# Interface substitutions in a nanobody against a Paenibacillus response regulator receiver protein

The starting design was a nanobody that rested its CDR2 and adjacent framework against a strand of the target, a response regulator receiver protein from Paenibacillus.

Target sequence: MRIASEQVHNLYDFEVEKDILFFKVNRQGLVSFHGVNYNLKKPMTREQLAKLTQEGTFAAVASNCYVNLQKVISMNEDSVCLGRDATEYKNLPLSKRQLQGLKSRIVATHRISS

Starting nanobody: QWQLVESGGGLVQAGGSLRLSCTASGFAVSEYNMGWYRQTAGNEREWVAFILRDGAMLYADSVEGRFTISRDNAKNTVYLQMNSLKPEDTAVYYCAANEGRGRISVEGDYWGQGTPVTVSS

Predicted structure:
Amino acid sequence: MRIASEQVHNLYDFEVEKDILFFKVNRQGLVSFHGVNYNLKKPMTREQLAKLTQEGTFAAVASNCYVNLQKVISMNEDSVCLGRDATEYKNLPLSKRQLQGLKSRIVATHRISS
Amino acid sequence: QWQLVESGGGLVQAGGSLRLSCTASGFAVSEYNMGWYRQTAGNEREWVAFILRDGAMLYADSVEGRFTISRDNAKNTVYLQMNSLKPEDTAVYYCAANEGRGRISVEGDYWGQGTPVTVSS
Repeated sequence: MRIASEQVHNLYDFEVEKDILFFKVNRQGLVSFHGVNYNLKKPMTREQLAKLTQEGTFAAVASNCYVNLQKVISMNEDSVCLGRDATEYKNLPLSKRQLQGLKSRIVATHRISS
Repeated sequence: QWQLVESGGGLVQAGGSLRLSCTASGFAVSEYNMGWYRQTAGNEREWVAFILRDGAMLYADSVEGRFTISRDNAKNTVYLQMNSLKPEDTAVYYCAANEGRGRISVEGDYWGQGTPVTVSS
């Protein structure tokens, strides 16, 4: 699913599964997409949200927070490290319960070997 | 012909709020990506927040959760609501516009004169 223009070389032109680390949804359907150093907020319908999550790339860690399983580098006691590698990453603070849930999803899918 | 006029800057205590306004003339704000840059002394301008033609809102991480951009097409005006201000937010804030070719953080095709914001500790 493309959210932005087809330009391939700027911050606005991204593919959700490739570029987005995690996203959050508020009660009004506003989605906050978090890239490595930016946040893009866009209203989405329930149908658009369903399409965004149906491919299994994003796992819900809370009712309003979805993490890109392909971007998990590591997990700490209070956060998950998301990104491309050790030089391009962002830490997402999560509760112990949220981290345990995420860890269980990763183990079940065999997505992360480390 | 094309003008961007900022207002709303000033002096505010840390933790306080300000609302910046940018009124455009010569073009419709709904047809462009509209937003704000800021500049501290001795540094390059850095982008802060943009509202895109399609209504999507882009924020730099340093202001996410504290600043809110919005647009009033009837008044041809863009607003930056700045809450929970910190001394490091002290800068001259510039309204900017670009033609929306999918690039926002690199170019400003049109600029306002700037409105100074000072956040005291």

Structures and binding outcomes alike were predictions, unsupported by experimental measurement. Numbering runs sequentially along each chain and follows no antibody scheme.

Binder M57 and Y59 formed backbone hydrogen bonds with target K41 and N39, respectively. Binder W47 and L58 covered target Y38, with L58 also reaching target L40. Around them, binder D54, D61 and E64 formed salt bridges with target K42, K90 and K41, respectively. CDR3 made no persistent contact. Each variant was built on and compared with the current lead, initially this design.

## 1. I104P

Binder I104, in CDR3, had no lasting contact with the target. Its substitution by proline was predicted to be beneficial and was carried forward. The pose shifted, and P104 lay against target L11. Proline restricts the backbone, which may have held the loop in a shape suited to the target.

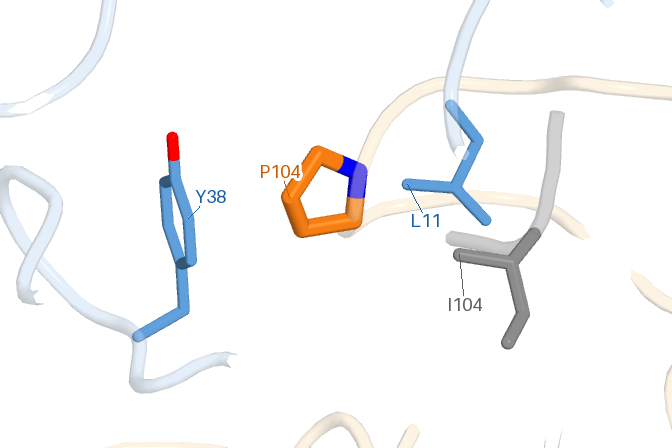
I104P near target L11 and Y38, with the old binder overlaid on the new pose (old side chain gray, new orange, target blue). In every panel, a dashed line is a polar contact in that particular model; the discussion ignores those that don't recur across predictions.

## 2. L52D/D54L/R101Q

In the current lead, binder L52 and D54 touched target Y12, and D54 paired with target K42. Binder R101 engaged target N10, L11 and D13. The variant was computed to be strongly unfavorable, and no reliable pose emerged. Removing the charges behind both salt bridges, while placing an acid beside an aromatic ring, was a plausible cause.

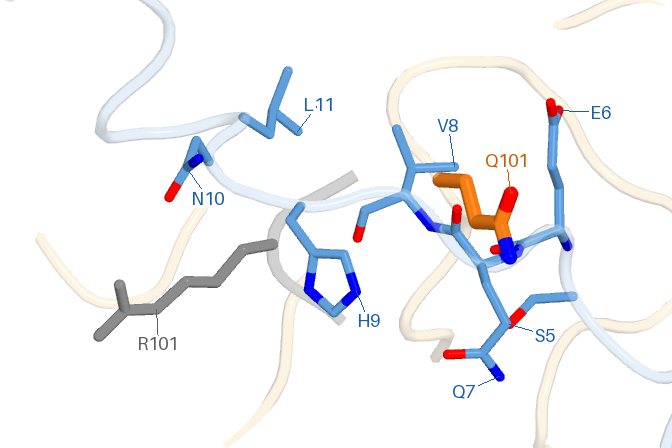
R101Q overlaid on the earlier pose, beside target S5 through L11.

## 3. D54W/R101D/G102M/D109Y

Binder D54 and R101 paired with target K42 and D13, binder G102 bonded to the backbone of target L11, and binder D109 had no regular partner. This combination greatly underperformed in silico and could not be placed with confidence. An aspartate at 101 might have repelled target D13, and tryptophan could not replace the salt bridge at 54.

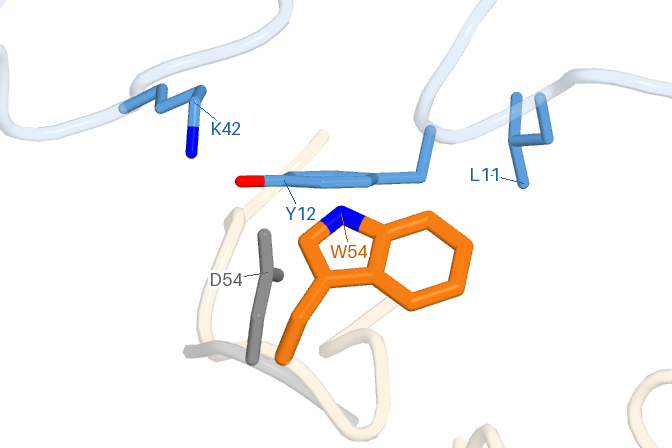
D54W overlaid on the earlier pose, near target L11, Y12 and K42.

## 4. Y59L

Binder Y59 bonded to the backbone of target N39 and leaned on target K41. Leucine here was predicted to weaken binding and was not kept. Both interactions survived in a shifted pose, so the contacts did not explain the decline.

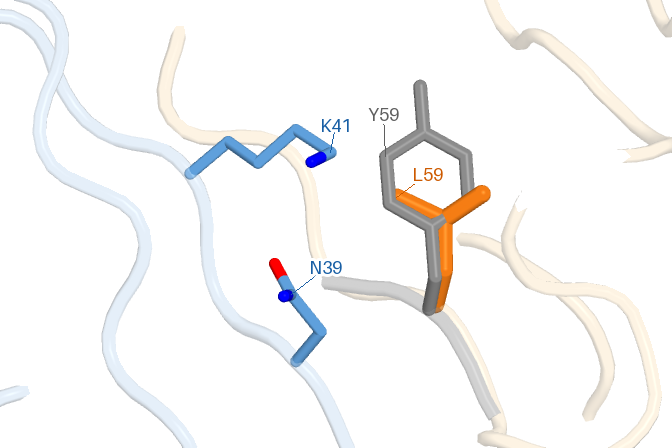
Y59L beside target N39 and K41.

## 5. A56G/P104I/E107D

Binder A56 sat against target Y12 and K42, P104 touched target L11, and E107 grazed target A4 and S5. The variant underperformed the current lead in silico. In the altered pose, G56 only brushed the strand, I104 met target L40, and D107 found no stable partner. Losing the alanine methyl group and the proline ring may have loosened both loops.

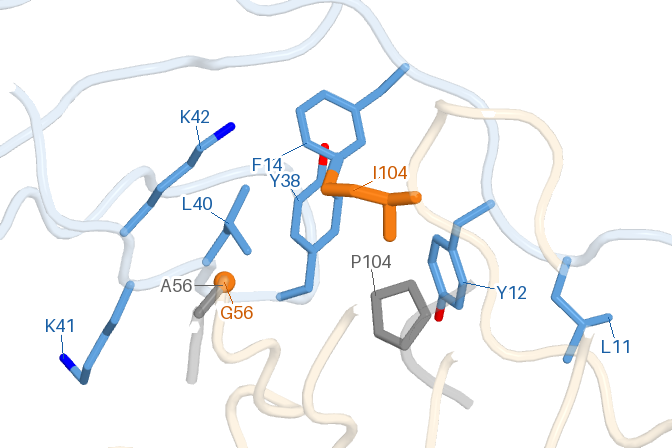
A56G and P104I among target residues including L11, Y12, L40 and K42.

## 6. M57L/G102I/G108A

Binder M57 touched target K41 and bonded to its backbone, G102 bonded to the backbone of target L11, and G108 was unengaged. Together, these substitutions were predicted to strengthen binding, and the variant became the current lead.

The binder repositioned, with L57 keeping the backbone bond and A108 remaining free. I102 settled against target Y12 and F14 and bonded through its backbone to target D13. Binder R103 gained hydrogen bonds to that aspartate, and P104 reached target F14. A branched hydrophobic side chain beside aromatic rings offered a likely explanation, although G102I was never tested alone.

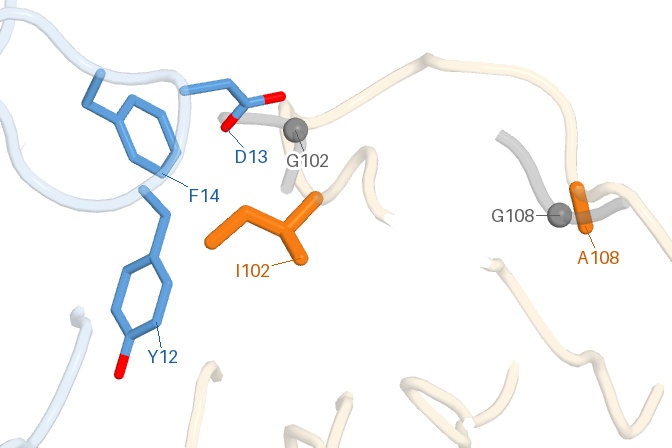
G102I and G108A with target Y12, D13 and F14, the old binder overlaid on the new pose.

## 7. I102G/P104I/E107D

Binder I102 and P104 together covered target Y12, F14 and Y38, whereas E107 had no steady partner. The variant was predicted to be highly deleterious. The pose moved, G102 disengaged, and binder R103 lost its hydrogen bonds to target D13. I104 still touched target F14 and D107 reached target L11, but these contacts apparently could not compensate for reduced coverage of the aromatic patch.

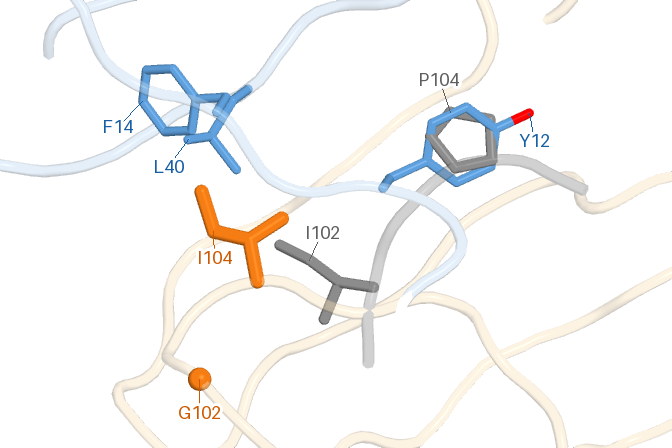
P104I and I102G near target Y12, F14 and L40, the old binder overlaid on the new pose.

## 8. L57Y/L58A/I102R/R103K

Binder L57 and L58 lay along the target strand, while I102 and R103 held target Y12 through F14, and R103 paired with target D19. Binding was predicted to weaken sharply. In the new pose, Y57 kept the backbone bond and K103 the salt bridge, but A58 lost target Y38, and binder positions 54, 56 and 102 all left target Y12. Reduced hydrophobic packing probably contributed, as may the loss of arginine's contacts with target D13 and F14.

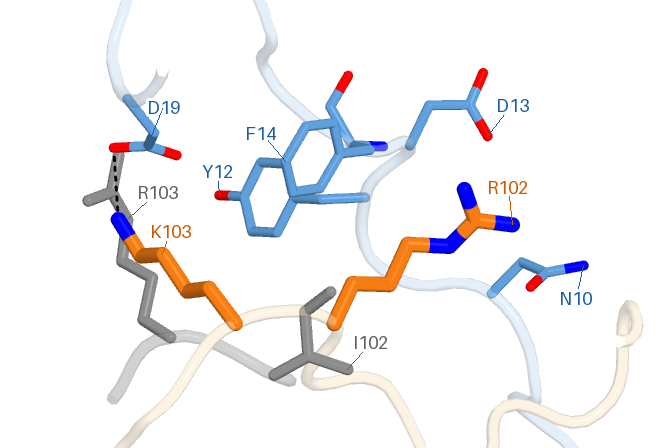
R103K and I102R near target Y12, D13, F14 and D19, the old binder overlaid on the new pose.

## 9. E31S/A56G/P104L

Binder E31 lay outside the interface, A56 touched target Y12 and K42, and P104 touched target F14 and Y38. The result was computed to be markedly unfavorable. S31 stayed free, G56 made only glancing contact, and binder D54 lost target Y12. L104 gave up target F14 while gaining a hydrogen bond to target D13. As in variant 5, the alanine and proline were removed together, so either loss could have mattered.

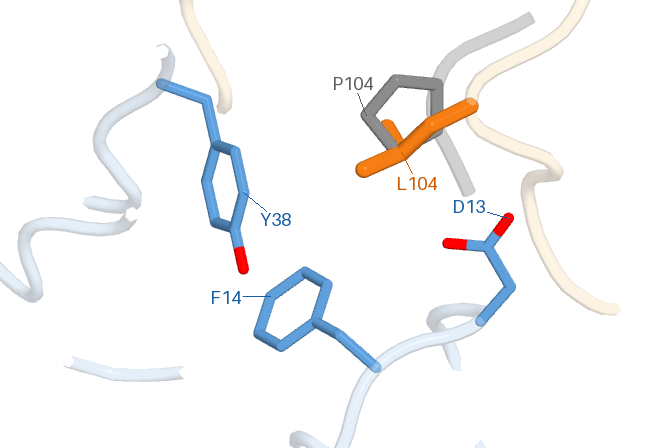
P104L near target D13, F14 and Y38, the old binder overlaid on the new pose.

## 10. L57Y/L58M/I102Y/P104Y

Binder L57 and L58 engaged target Y38, L40 and K41, while I102 and P104 covered the aromatic patch. This variant underperformed by a wide margin in silico. The strand contacts persisted in a changed pose, but Y102 merely skimmed target S5, Y104 moved to target I3, L11 and L40, and binder L52 and D54 lost target Y12. The CDR3 tyrosines may have been too bulky for the patch.

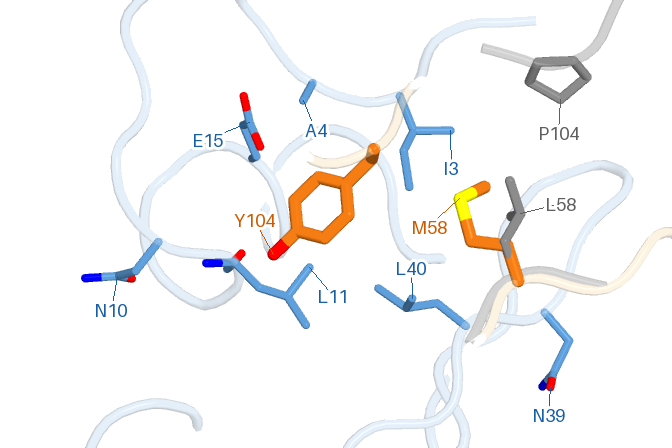
P104Y and L58M near target I3, L11, N39 and L40, the old binder overlaid on the new pose.

## 11. Y59L

Binder Y59 still contacted target N39 and K41 when this substitution recurred. This time it was predicted to be neutral, and the current lead stood. L59 preserved both interactions, consistent with a backbone bond that needs no particular side chain. The contrast with variant 4 suggested that its effect depended on the surrounding sequence.

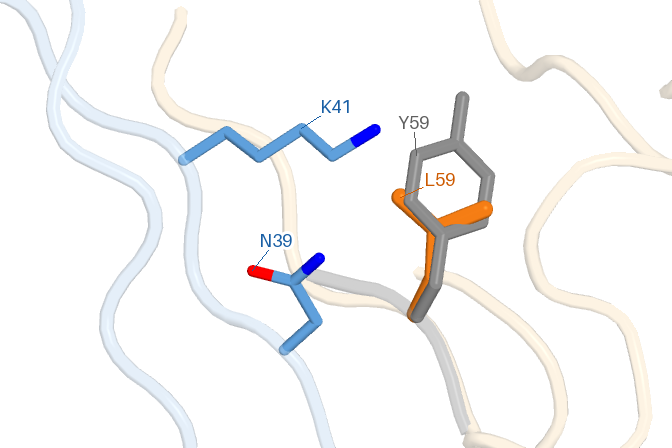
Y59L alongside target N39 and K41.

## 12. L52I/L58D/R103K

Binder L52 touched target Y12, L58 covered target Y38 and L40, and R103 engaged target D13, F14 and D19. The set was predicted to be severely deleterious and yielded no dependable pose. Burying a carboxylate at 58 seemed the likeliest cost, although the conservative substitutions could also have contributed.

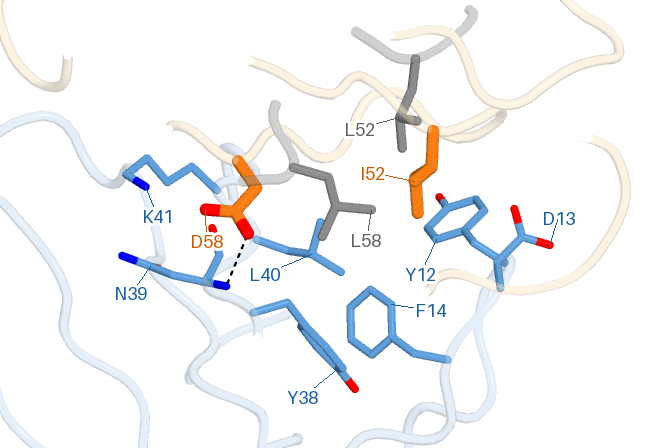
L58D and L52I with target Y12 through F14 and Y38 through K41.

## 13. A28T

Binder A28, in CDR1, made no sustained contact. Threonine was computed to be neutral and was not adopted. It too remained clear of the target, which presumably explained the lack of effect.

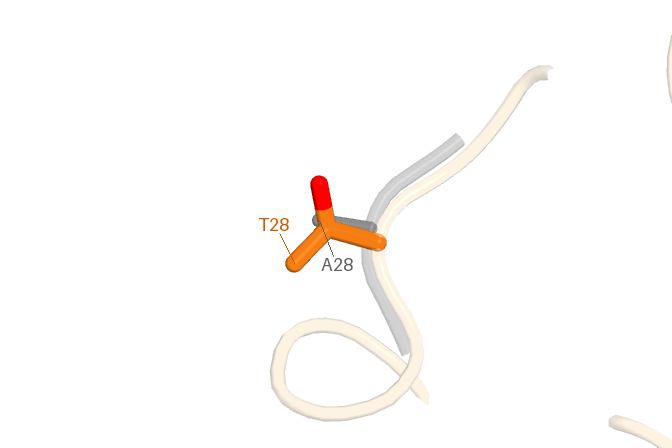
A28T, with no target residue close enough to be drawn.

## 14. L57M/L58I/E99D/I102G

Binder L57 and L58 lined the strand, E99 was unengaged, and I102 held target Y12, D13 and F14. These substitutions were predicted to weaken binding substantially. M57 and I58 maintained the strand contacts in a displaced pose, and D99 stayed free. However, G102 lost contact, binder R103 lost its hydrogen bonds to target D13, and P104 left target F14. With variant 7, this suggested that I102 anchored its neighbors.

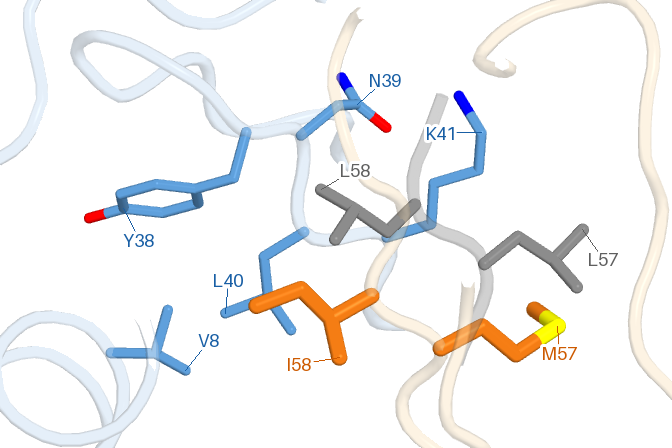
L58I and L57M near target V8 and Y38 through K41.

## 15. L52I/D54L/L58F/I102E

Binder L52, D54 and I102 converged on target Y12, while L58 rested on target Y38 and L40. The combination was computed to be very unfavorable, leaving the binding geometry uncertain. Leucine at 54 could not form the salt bridge with target K42, and glutamate at 102 probably suited neither the aromatic patch nor nearby target D13.

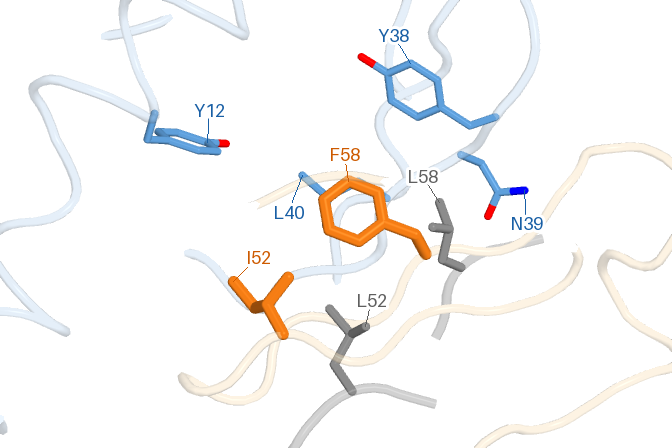
L58F and L52I near target Y12, Y38, N39 and L40.

## 16. A56Y/L57W/L58F/P104Y

Binder A56, L57 and L58 followed the target strand between Y38 and K42, and P104 touched target F14 and Y38. The variant underperformed heavily in silico, with no credible pose. So many large rings may have crowded the interface and prevented backbone pairing.

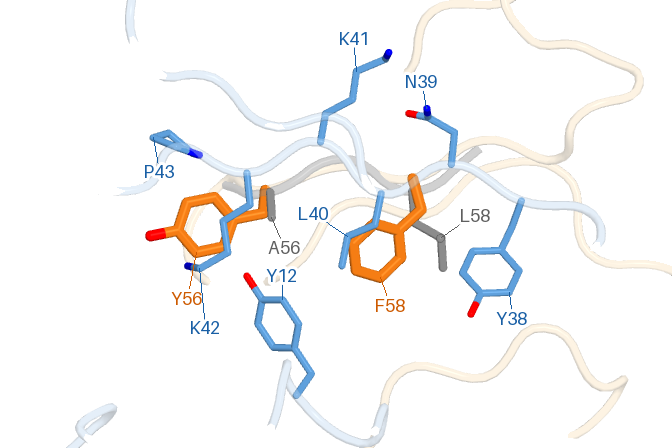
A56Y and L58F overlaid on the earlier pose, near target Y12 and Y38 through P43.

## 17. Y32L/Y59L/E99R/E107S

Of these binder residues, only Y59 consistently touched the target, at N39 and K41. The variant outperformed the current lead in silico and replaced it. L59 kept the same interactions, and L32, R99 and S107 made no lasting contact, so their contacts did not explain the gain. Altered loop conformation or charge was possible, but no single substitution could be credited.

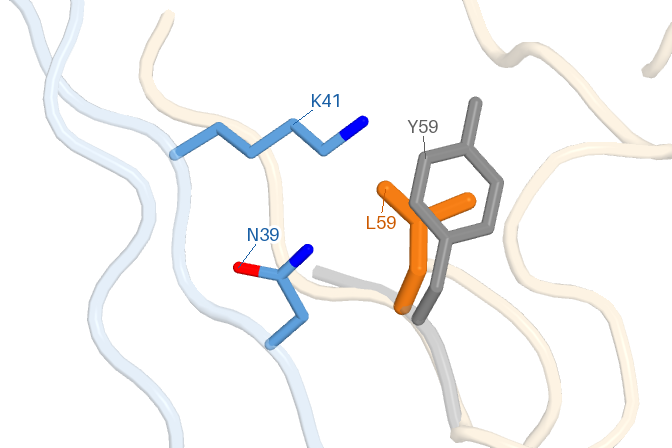
Y59L next to target N39 and K41.

## What the predictions favored

Variant 17 was the best design overall and far outperformed the start in silico. It carried Y32L/M57L/Y59L/E99R/G102I/I104P/E107S/G108A.

Final nanobody: QWQLVESGGGLVQAGGSLRLSCTASGFAVSELNMGWYRQTAGNEREWVAFILRDGALLLADSVEGRFTISRDNAKNTVYLQMNSLKPEDTAVYYCAANRGRIRPSVSADYWGQGTPVTVSS

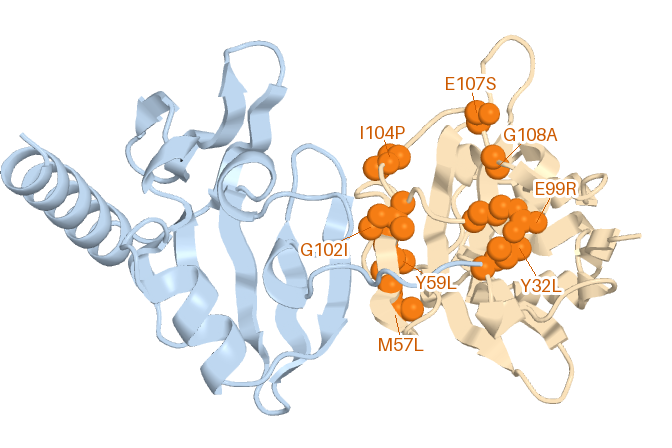
The final complex, with the target pale blue, the binder pale orange and side chains differing from the start as orange spheres.

The predictions favored a binder that paired with the target strand while covering the neighboring aromatic patch. Binder positions 57 and 59 supplied backbone bonds, and both accepted leucine. Binder W47 and L58 provided hydrophobic cover for target Y38, L52 met target Y12, and the small A56 fitted against target K42. Acidic side chains at binder 54, 61 and 64 complemented target K42, K90 and K41, although positions 47, 61 and 64 were never varied.

In CDR3, the preferred arrangement was isoleucine at 102 against target Y12 and F14, arginine at 103 pairing with target D19, and proline at 104 against target F14 and Y38.

The predictions argued against glycine at binder 56 or 102, small or charged residues at 58, charge at 102, loss of the acid at 54 or the proline at 104, and crowding these loops with aromatic rings. Because those substitutions came in combinations, their individual costs remained uncertain.